# Fitting a nanobody to a Photobacterium LprI family protein

A tyrosine sits in a loop of our target, offering a binder both an aromatic ring and a chance to hydrogen bond. The target is a lysozyme inhibitor LprI family protein from Photobacterium, and much of the remaining site is helical.

Target sequence: MTSTDHLTQTEMNQMASDSYNRSLSKMNEIYSQLMNKLDNDQTEAYGSAQSKWIEYIEAHARSVANMYKGGSIYPLIYYSELETLVFERTARLQSELDELENIGLP

Starting nanobody: QVQLQESGGGLVQAGGSLRLSCAASGTLSNFYGVGWYRQAPGKEREFVATIFGVSLTFYADSVKGRFTISRDNAKNTVYLQMNSLKPEDTAVYYCAVSSKLLPGKEYWGQGTQVTVSS

In silico complex, binder last:
């Protein structure tokens, strides 16, 4: 794919990294709000799950980007895949937070 | 085998708007890049817009600020919202996707005609 907007591959790669980092920050905001609603046992379980999920998406994104190993486009594909997975996770975390916030007093 | 079908083209007066759609027969999440290109008669095909991942977008200088690319993975559809159209935007518009797992492999639609009258 050839860009006609005068951006280099290095610049596009950096923009992909920045986009991923912004999506990660948004996810972490939602995650923190969710953790504040949970007791200690749930917080520990969620923390373990979240940590392992982060390890998983990094491995998965590497497996996708590895098809382009050695190419200058590798970081673009890597960060774009990570961003996609983070958006999906954020939607799930938001849905769970919404449920907890919507619980009324009996 | 991925099939792409563009729609939403037509005749519009300068200053008007159109929204193009590109429906994919396969799953859009199988592609790292989705883009729009255009070709006027007698000219080379040129880049218009692309989206990588969910939100990373790039535009040709000639359309920046007027065109917006977006994707809806649930509907397997890519959109190009074209505002403030000019006669120079007259072309056949093609959508194209780039495979994640087959380096260099791209799939192209058949194209949709956009004509902007002065």
């Amino acid at each position: 794919m050839t860009s006609t907007d005068h951006l280099t591959q290095t610049e596009m790669n950096q923009m992909a990294s920045d986009s991923y980092n912004r999506s990660l920050s948004k996810m972490n905001e939602i995650y923190s709000q969710l953790m504040n609603k949970l007791d200690n046992d749930q917080t520990e379980a969620y923390g373990s799950a979240q940590s392992k999920w982060i390890e998983y998406i990094e491995a998965h994104a590497r497996s996708v980007a590895n098809m382009y190993k050695g190419g200058s486009i590798y970081p673009l594909i890597y960060y774009s895949e990570l961003e996609t997975l983070v958006f999906e996770r954020t939607a799930r975390l938001q849905s769970e937070l919404d449920e907890l916030e919507n619980i009324g007093l009996p | 085998q991925v099939q792409l079908q563009e729609s939403g083209g037509g005749l519009v007066q300068a200053g008007g708007s159109l929204r193009l759609s590109c429906a994919a027969s396969g799953t859009l999440s199988n592609f790292y890049g989705v883009g729009w290109y255009r070709q006027a008669p007698g000219k080379e095909r040129e880049f218009v817009a692309t989206i990588f991942g969910v939100s990373l977008t790039f535009y040709a200088d000639s359309v920046k600020g007027r065109f917006t690319i977006s994707r809806d993975n649930a509907k397997n559809t890519v959109y190009l919202q074209m505002n403030s159209l000019k006669p120079e935007d007259t072309a056949v518009y093609y959508c194209a996707v780039s495979s994640k797992l087959l380096p260099g492999k791209e799939y192209w639609g058949q194209g949709t005609q956009v004509t902007v009258s002065s």

Every structure and every shift in binding described here comes from computation, with no measurement to confirm it.

At the start, the nanobody's CDR2 loop lies against the target's helices, while CDR1 and CDR3 meet around that tyrosine, Y68. Each mutant of the nanobody is made from the running best and compared with it.

## F52Y+L56V+S99T+E106S

What do these mutations do to predicted binding? They impair it badly. The original residues touch target M12, L76, M15, A16 and Y68, and graze M1. The mutant cannot be placed reliably, so contacts offer no explanation.

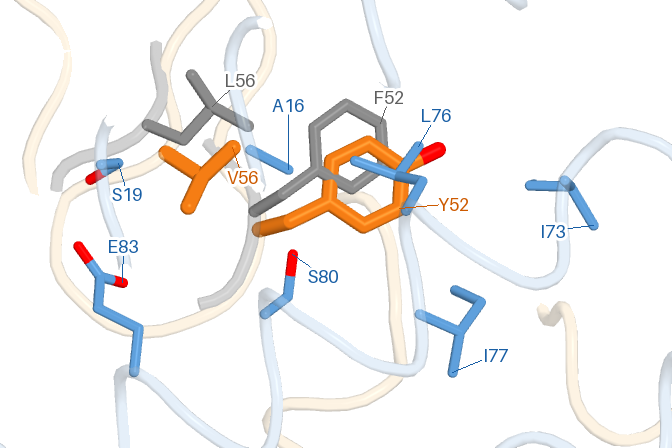
L56V and F52Y near target A16, L76 and I77, with old side chains gray, new ones orange and target residues blue. Dashes in these pictures mark polar contacts in a single prediction; a bond that most other predictions lack is treated as absent in the text.

## F52L

Does modelled binding go up, go down or stay flat with F52L? Down. In CDR2, phenylalanine rests against target M12 and L76, while leucine keeps only L76. The smaller side chain probably covers too little of this greasy surface.

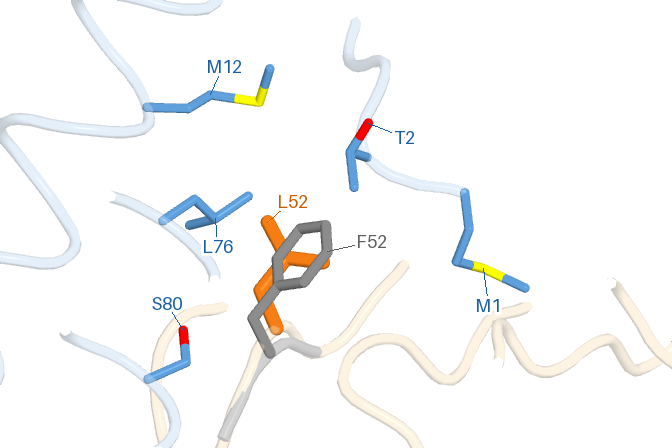
F52L beside target M12, L76 and S80.

## F58Y

Is F58Y a predicted gain, a loss or neutral? A loss. This CDR2 phenylalanine nestles among target L7, M12 and M15. The mutant's placement is uncertain, but a hydroxyl may be unwelcome among such nonpolar neighbours.

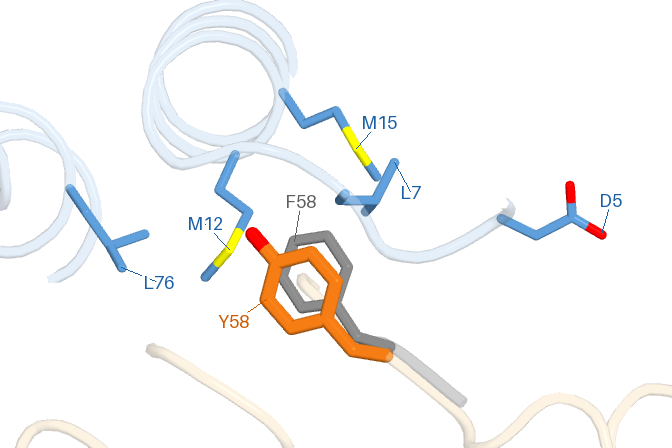
F58Y with target L7, M12 and M15.

## L56I

Should we expect a looser hold after L56I? No, a tighter one. In CDR2, leucine touches target M15 and A16. Isoleucine, which branches nearer the backbone, trades M15 for S19, S80 and E83, suggesting a better fit between the helices.

Elsewhere, binder Y32 gains a hydrogen bond to target Y68, binder K100 loses its backbone bond to Y68, and binder V54 leaves target T84. L56I joins the running best.

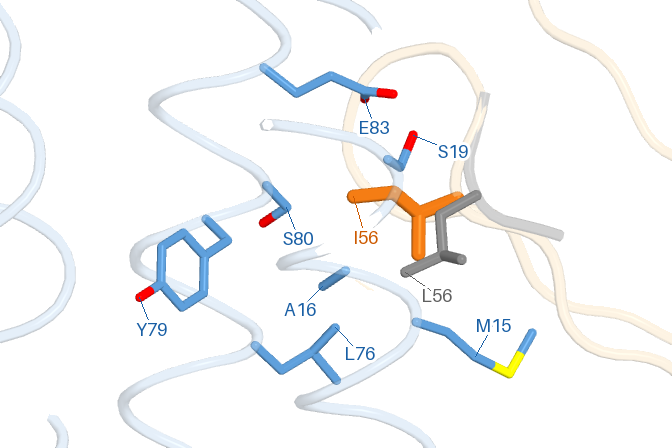
L56I among target M15, A16, S19, S80 and E83.

## Y32F

And the computed effect of Y32F? Essentially none, so it is not kept. This CDR1 ring loses its hydrogen bond to target Y68 and its contact with I73, but still leans on Y68 and I77. The hydroxyl appears dispensable.

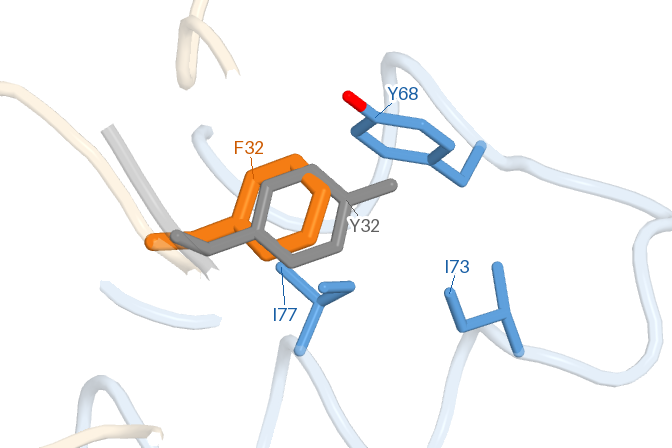
Y32F beside target Y68, I73 and I77.

## K100N

Up, down or flat for K100N? The prediction is down. The CDR3 lysine lies along target V64 and forms a salt bridge with E81. Short, neutral asparagine does neither and only brushes target M67.

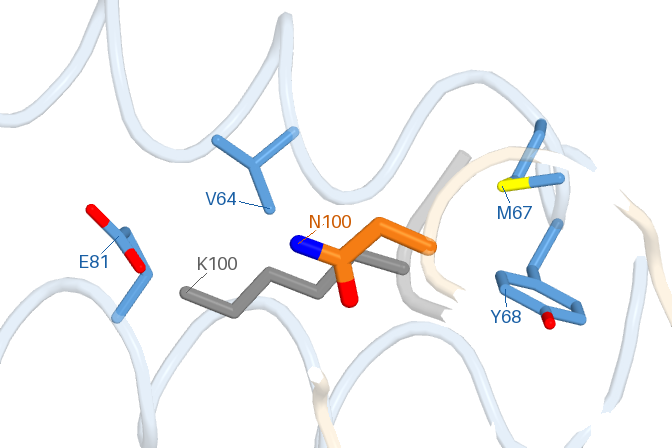
K100N with target V64, M67 and E81.

## V54L

Does V54L count as a gain, a loss or neutral? A large predicted loss. This CDR2 position keeps its backbone hydrogen bond to target E83 and its contact with F87, and even adds T84. Binder Y32 loses its hydrogen bond to target Y68, but Y32F tolerates that, so the contacts do not explain the drop.

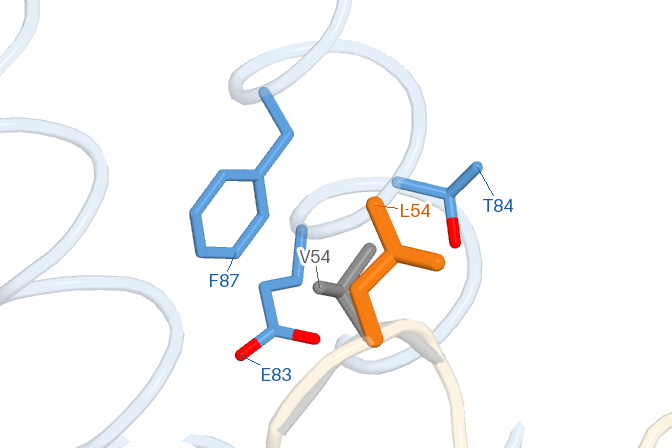
V54L beside target E83, T84 and F87.

## F52W

Is the target predicted to be held less tightly after F52W? No, about equally. In the running best, phenylalanine touches target L76 and I77, whereas tryptophan touches only L76. Binder Y32 also picks up target V64 and loses its hydrogen bond to Y68. Phenylalanine stays.

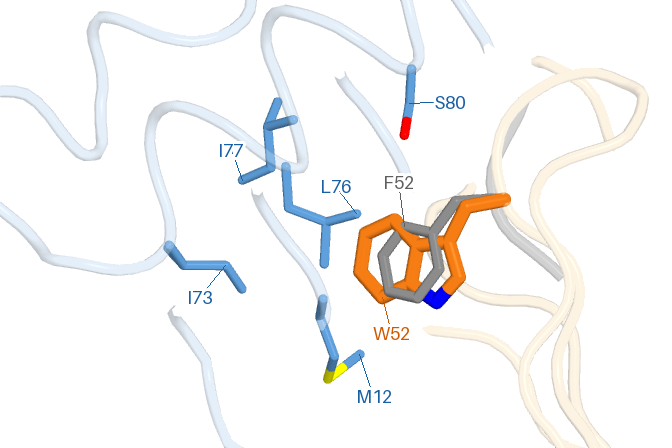
F52W near target L76, I77 and S80.

## G53T

What does G53T do to modelled binding? It impairs it severely. This CDR2 glycine skims target S80, E83 and T84. The mutant has no dependable placement, and there may simply be no room for a side chain.

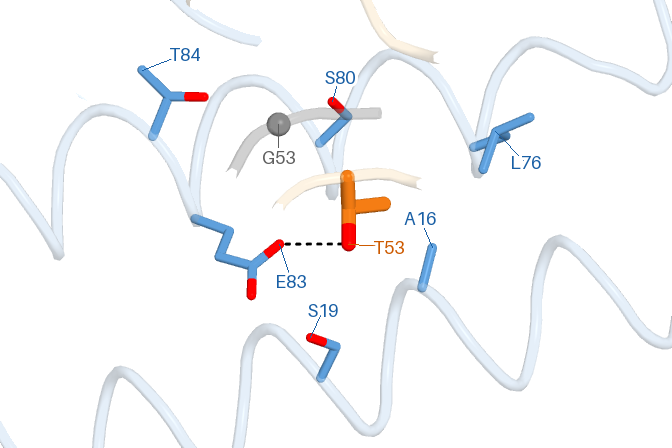
G53T near target S80, E83 and T84.

## Y32F+S55G+I56R+K100Y

Which way does predicted binding move with this set? Far down, with no trustworthy model of the complex. The mutations remove the serine that bonds to target S19 and E83 and the lysine that pairs with E81, and put a charge in isoleucine's niche. Any of these could contribute.

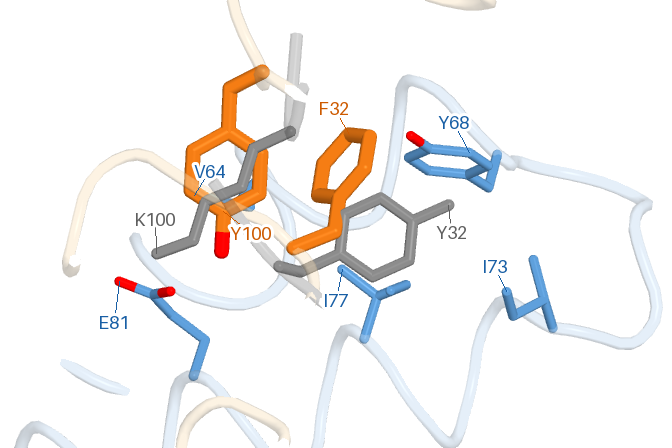
Y32F and K100Y, laid onto the earlier design's pose, near target V64, Y68, I77 and E81.

## P103K

Gain, loss or neutral for P103K? Neutral, by the prediction. Either residue at this CDR3 position lies against target M67 and Y68, and the new charge finds no salt bridge. The running best is unchanged.

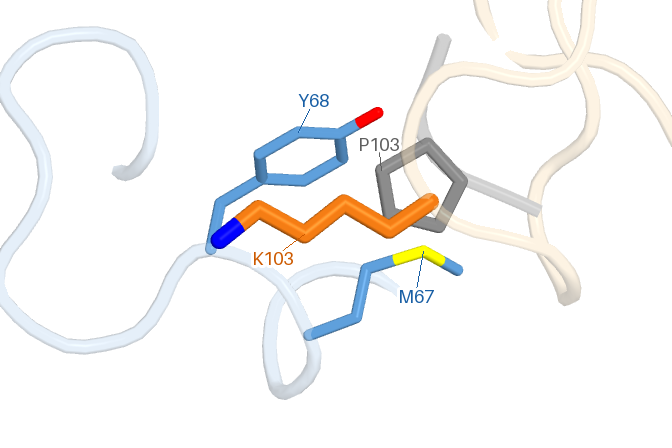
P103K beside target M67 and Y68.

## Y32P

Will Y32P loosen the modelled grip? Yes. Proline keeps target I77 but gives up Y68 and I73. Since phenylalanine is tolerated here, the likely cost is the missing aromatic ring or proline's constraint on the backbone.

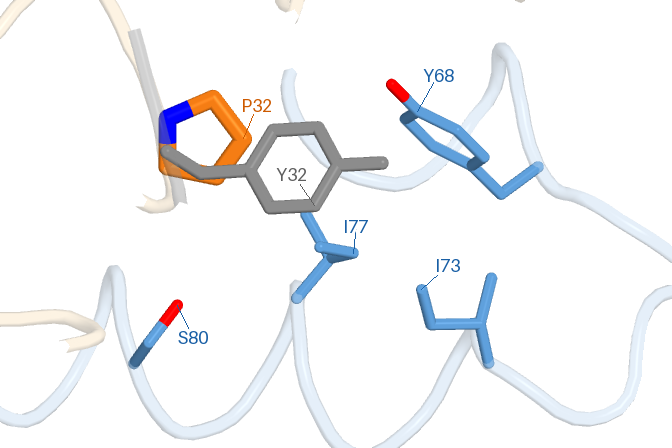
Y32P with target Y68, I73 and I77.

## K100V

How does K100V affect predicted binding? It impairs it. Valine preserves contact with target V64 but cannot pair with E81, and binder F47 loses target T4. Together with K100N, this suggests that the salt bridge matters.

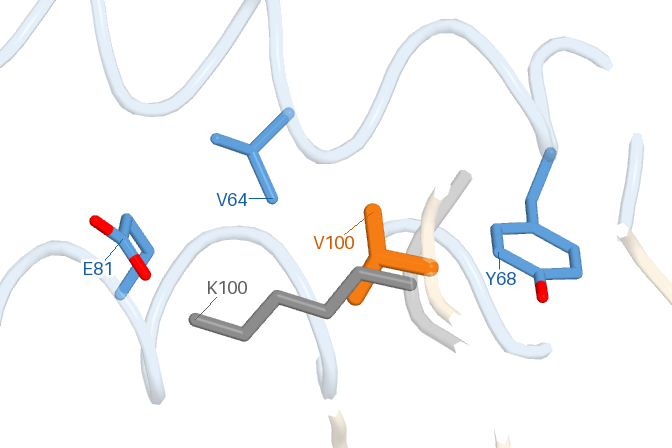
K100V near target V64, Y68 and E81.

## Y32F+S55T+L102V+P103K

Is computed binding up, down or flat with this combination? Up, and all four mutations are carried forward. Binder T55 keeps the hydrogen bonding to target E83 and loses that to S19, but reaches F87, plausibly through its extra methyl group.

Binder K103 adds a hydrogen bond to the backbone of target M67, which binder V102 now grazes where leucine had no steady contact. Binder F32 still rests on target Y68 and I77. Y32F and P103K are each neutral alone, and no single mutation can take the credit.

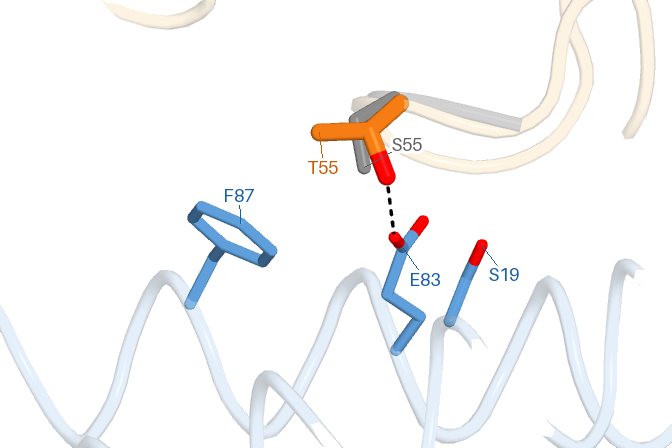
S55T with target S19, E83 and F87.

## F52W on the new running best

Is F52W a gain, a loss or neutral in this setting? A predicted gain, and it is kept. Tryptophan retains phenylalanine's contacts with target L76 and I77 and extends to S80, while binder T55 gains a hydrogen bond to target S19. The same mutation was neutral earlier, so the intervening changes may let the larger ring settle differently.

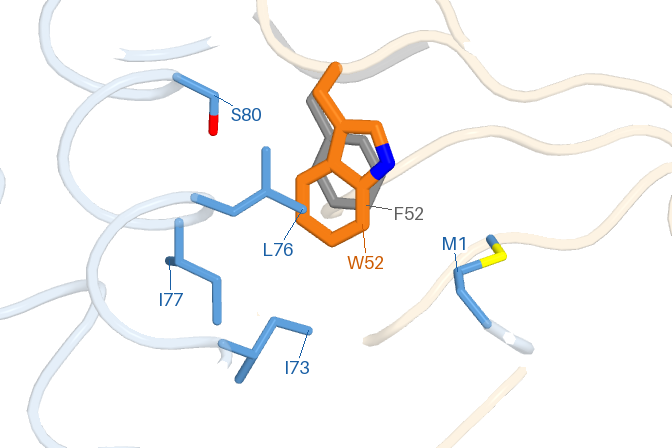
F52W against target L76, I77 and S80.

## F32P+W52F+I56L+K103P

Is weaker binding expected from this set? Yes, much weaker. Binder P32 has no steady contact, F52 loses target S80, and binder L56 returns to target M15 and A16. Binder P103 merely touches target M67, and binder G104 loses its backbone hydrogen bond to target Y68. The damage spans all three loops and cannot be assigned to one mutation.

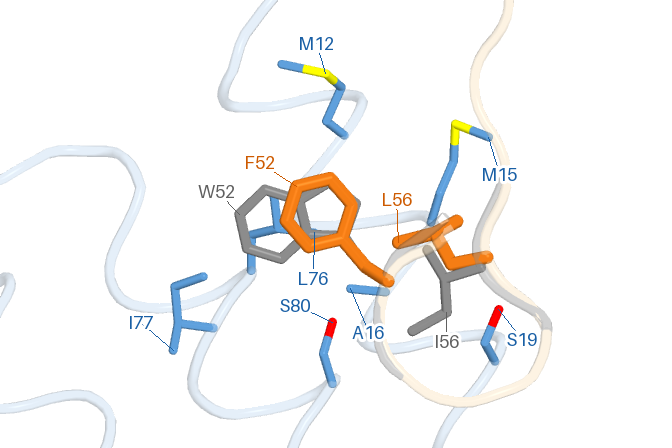
I56L and W52F near target M15, A16, L76, I77 and S80.

## F58L

What is the modelled effect of F58L? It impairs binding. Phenylalanine spans target L7, M12, M15 and L76, while leucine reaches only M12. Binder W52 also loses target S80, and binder T55 its bond to target S19. The broad ring seems to fill this patch and steady its neighbours.

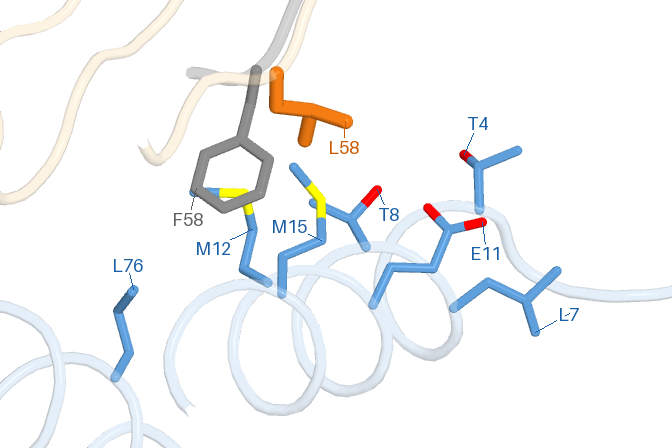
F58L among target L7, M12, M15 and L76.

## F32Y+W52F+T55S+I56L

Do these reversions send predicted binding up, send it down or leave it flat? Sharply down. Binder Y32 regains its hydrogen bond to target Y68, but CDR2 gives up packing: position 52 on target I77 and S80, position 55 on F87, and position 56 on S19, S80 and E83. Those losses together probably outweigh the restored bond.

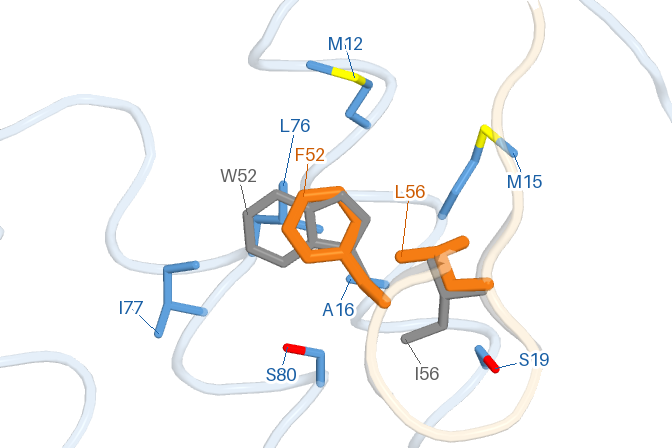
I56L and W52F with target M15, A16, S19, L76 and S80.

## What this target wants

The best design is Y32F+F52W+S55T+L56I+L102V+P103K, which is predicted to bind far better than the start.

Final sequence: QVQLQESGGGLVQAGGSLRLSCAASGTLSNFFGVGWYRQAPGKEREFVATIWGVTITFYADSVKGRFTISRDNAKNTVYLQMNSLKPEDTAVYYCAVSSKLVKGKEYWGQGTQVTVSS

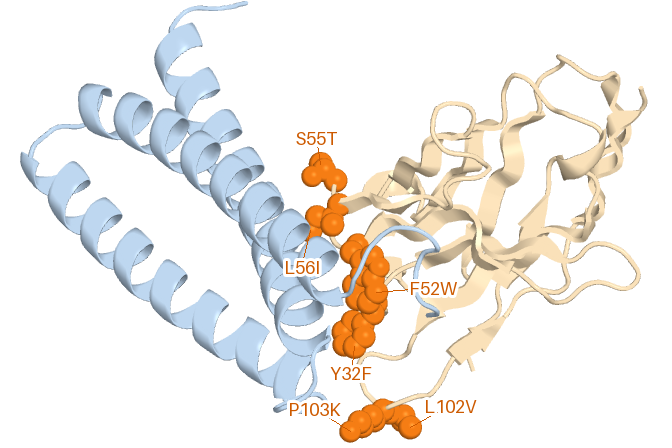
The final complex, with the target pale blue, the nanobody pale orange and the mutated side chains as orange spheres.

The predictions favor a closely fitted CDR2. That means isoleucine at binder position 56, reaching target A16, S19, S80 and E83, and phenylalanine at 58, covering target L7, M12, M15 and L76. Position 52 needs an aromatic ring over target L76 and I77, with tryptophan ahead only in the later background. Binder V54 and T55 hydrogen bond to target E83 and lean on F87, although threonine's own contribution is not isolated.

Around target Y68, the predictions favor phenylalanine or tyrosine at binder position 32, plus lysine at 100 to pair with target E81. Position 103 accepts proline or lysine against target M67 and Y68.

The changes to avoid in the binder, by these predictions, are extra bulk at 53 or 54, leucine at 52, 56 or 58, tyrosine at 58, proline at 32 and loss of the charge at 100.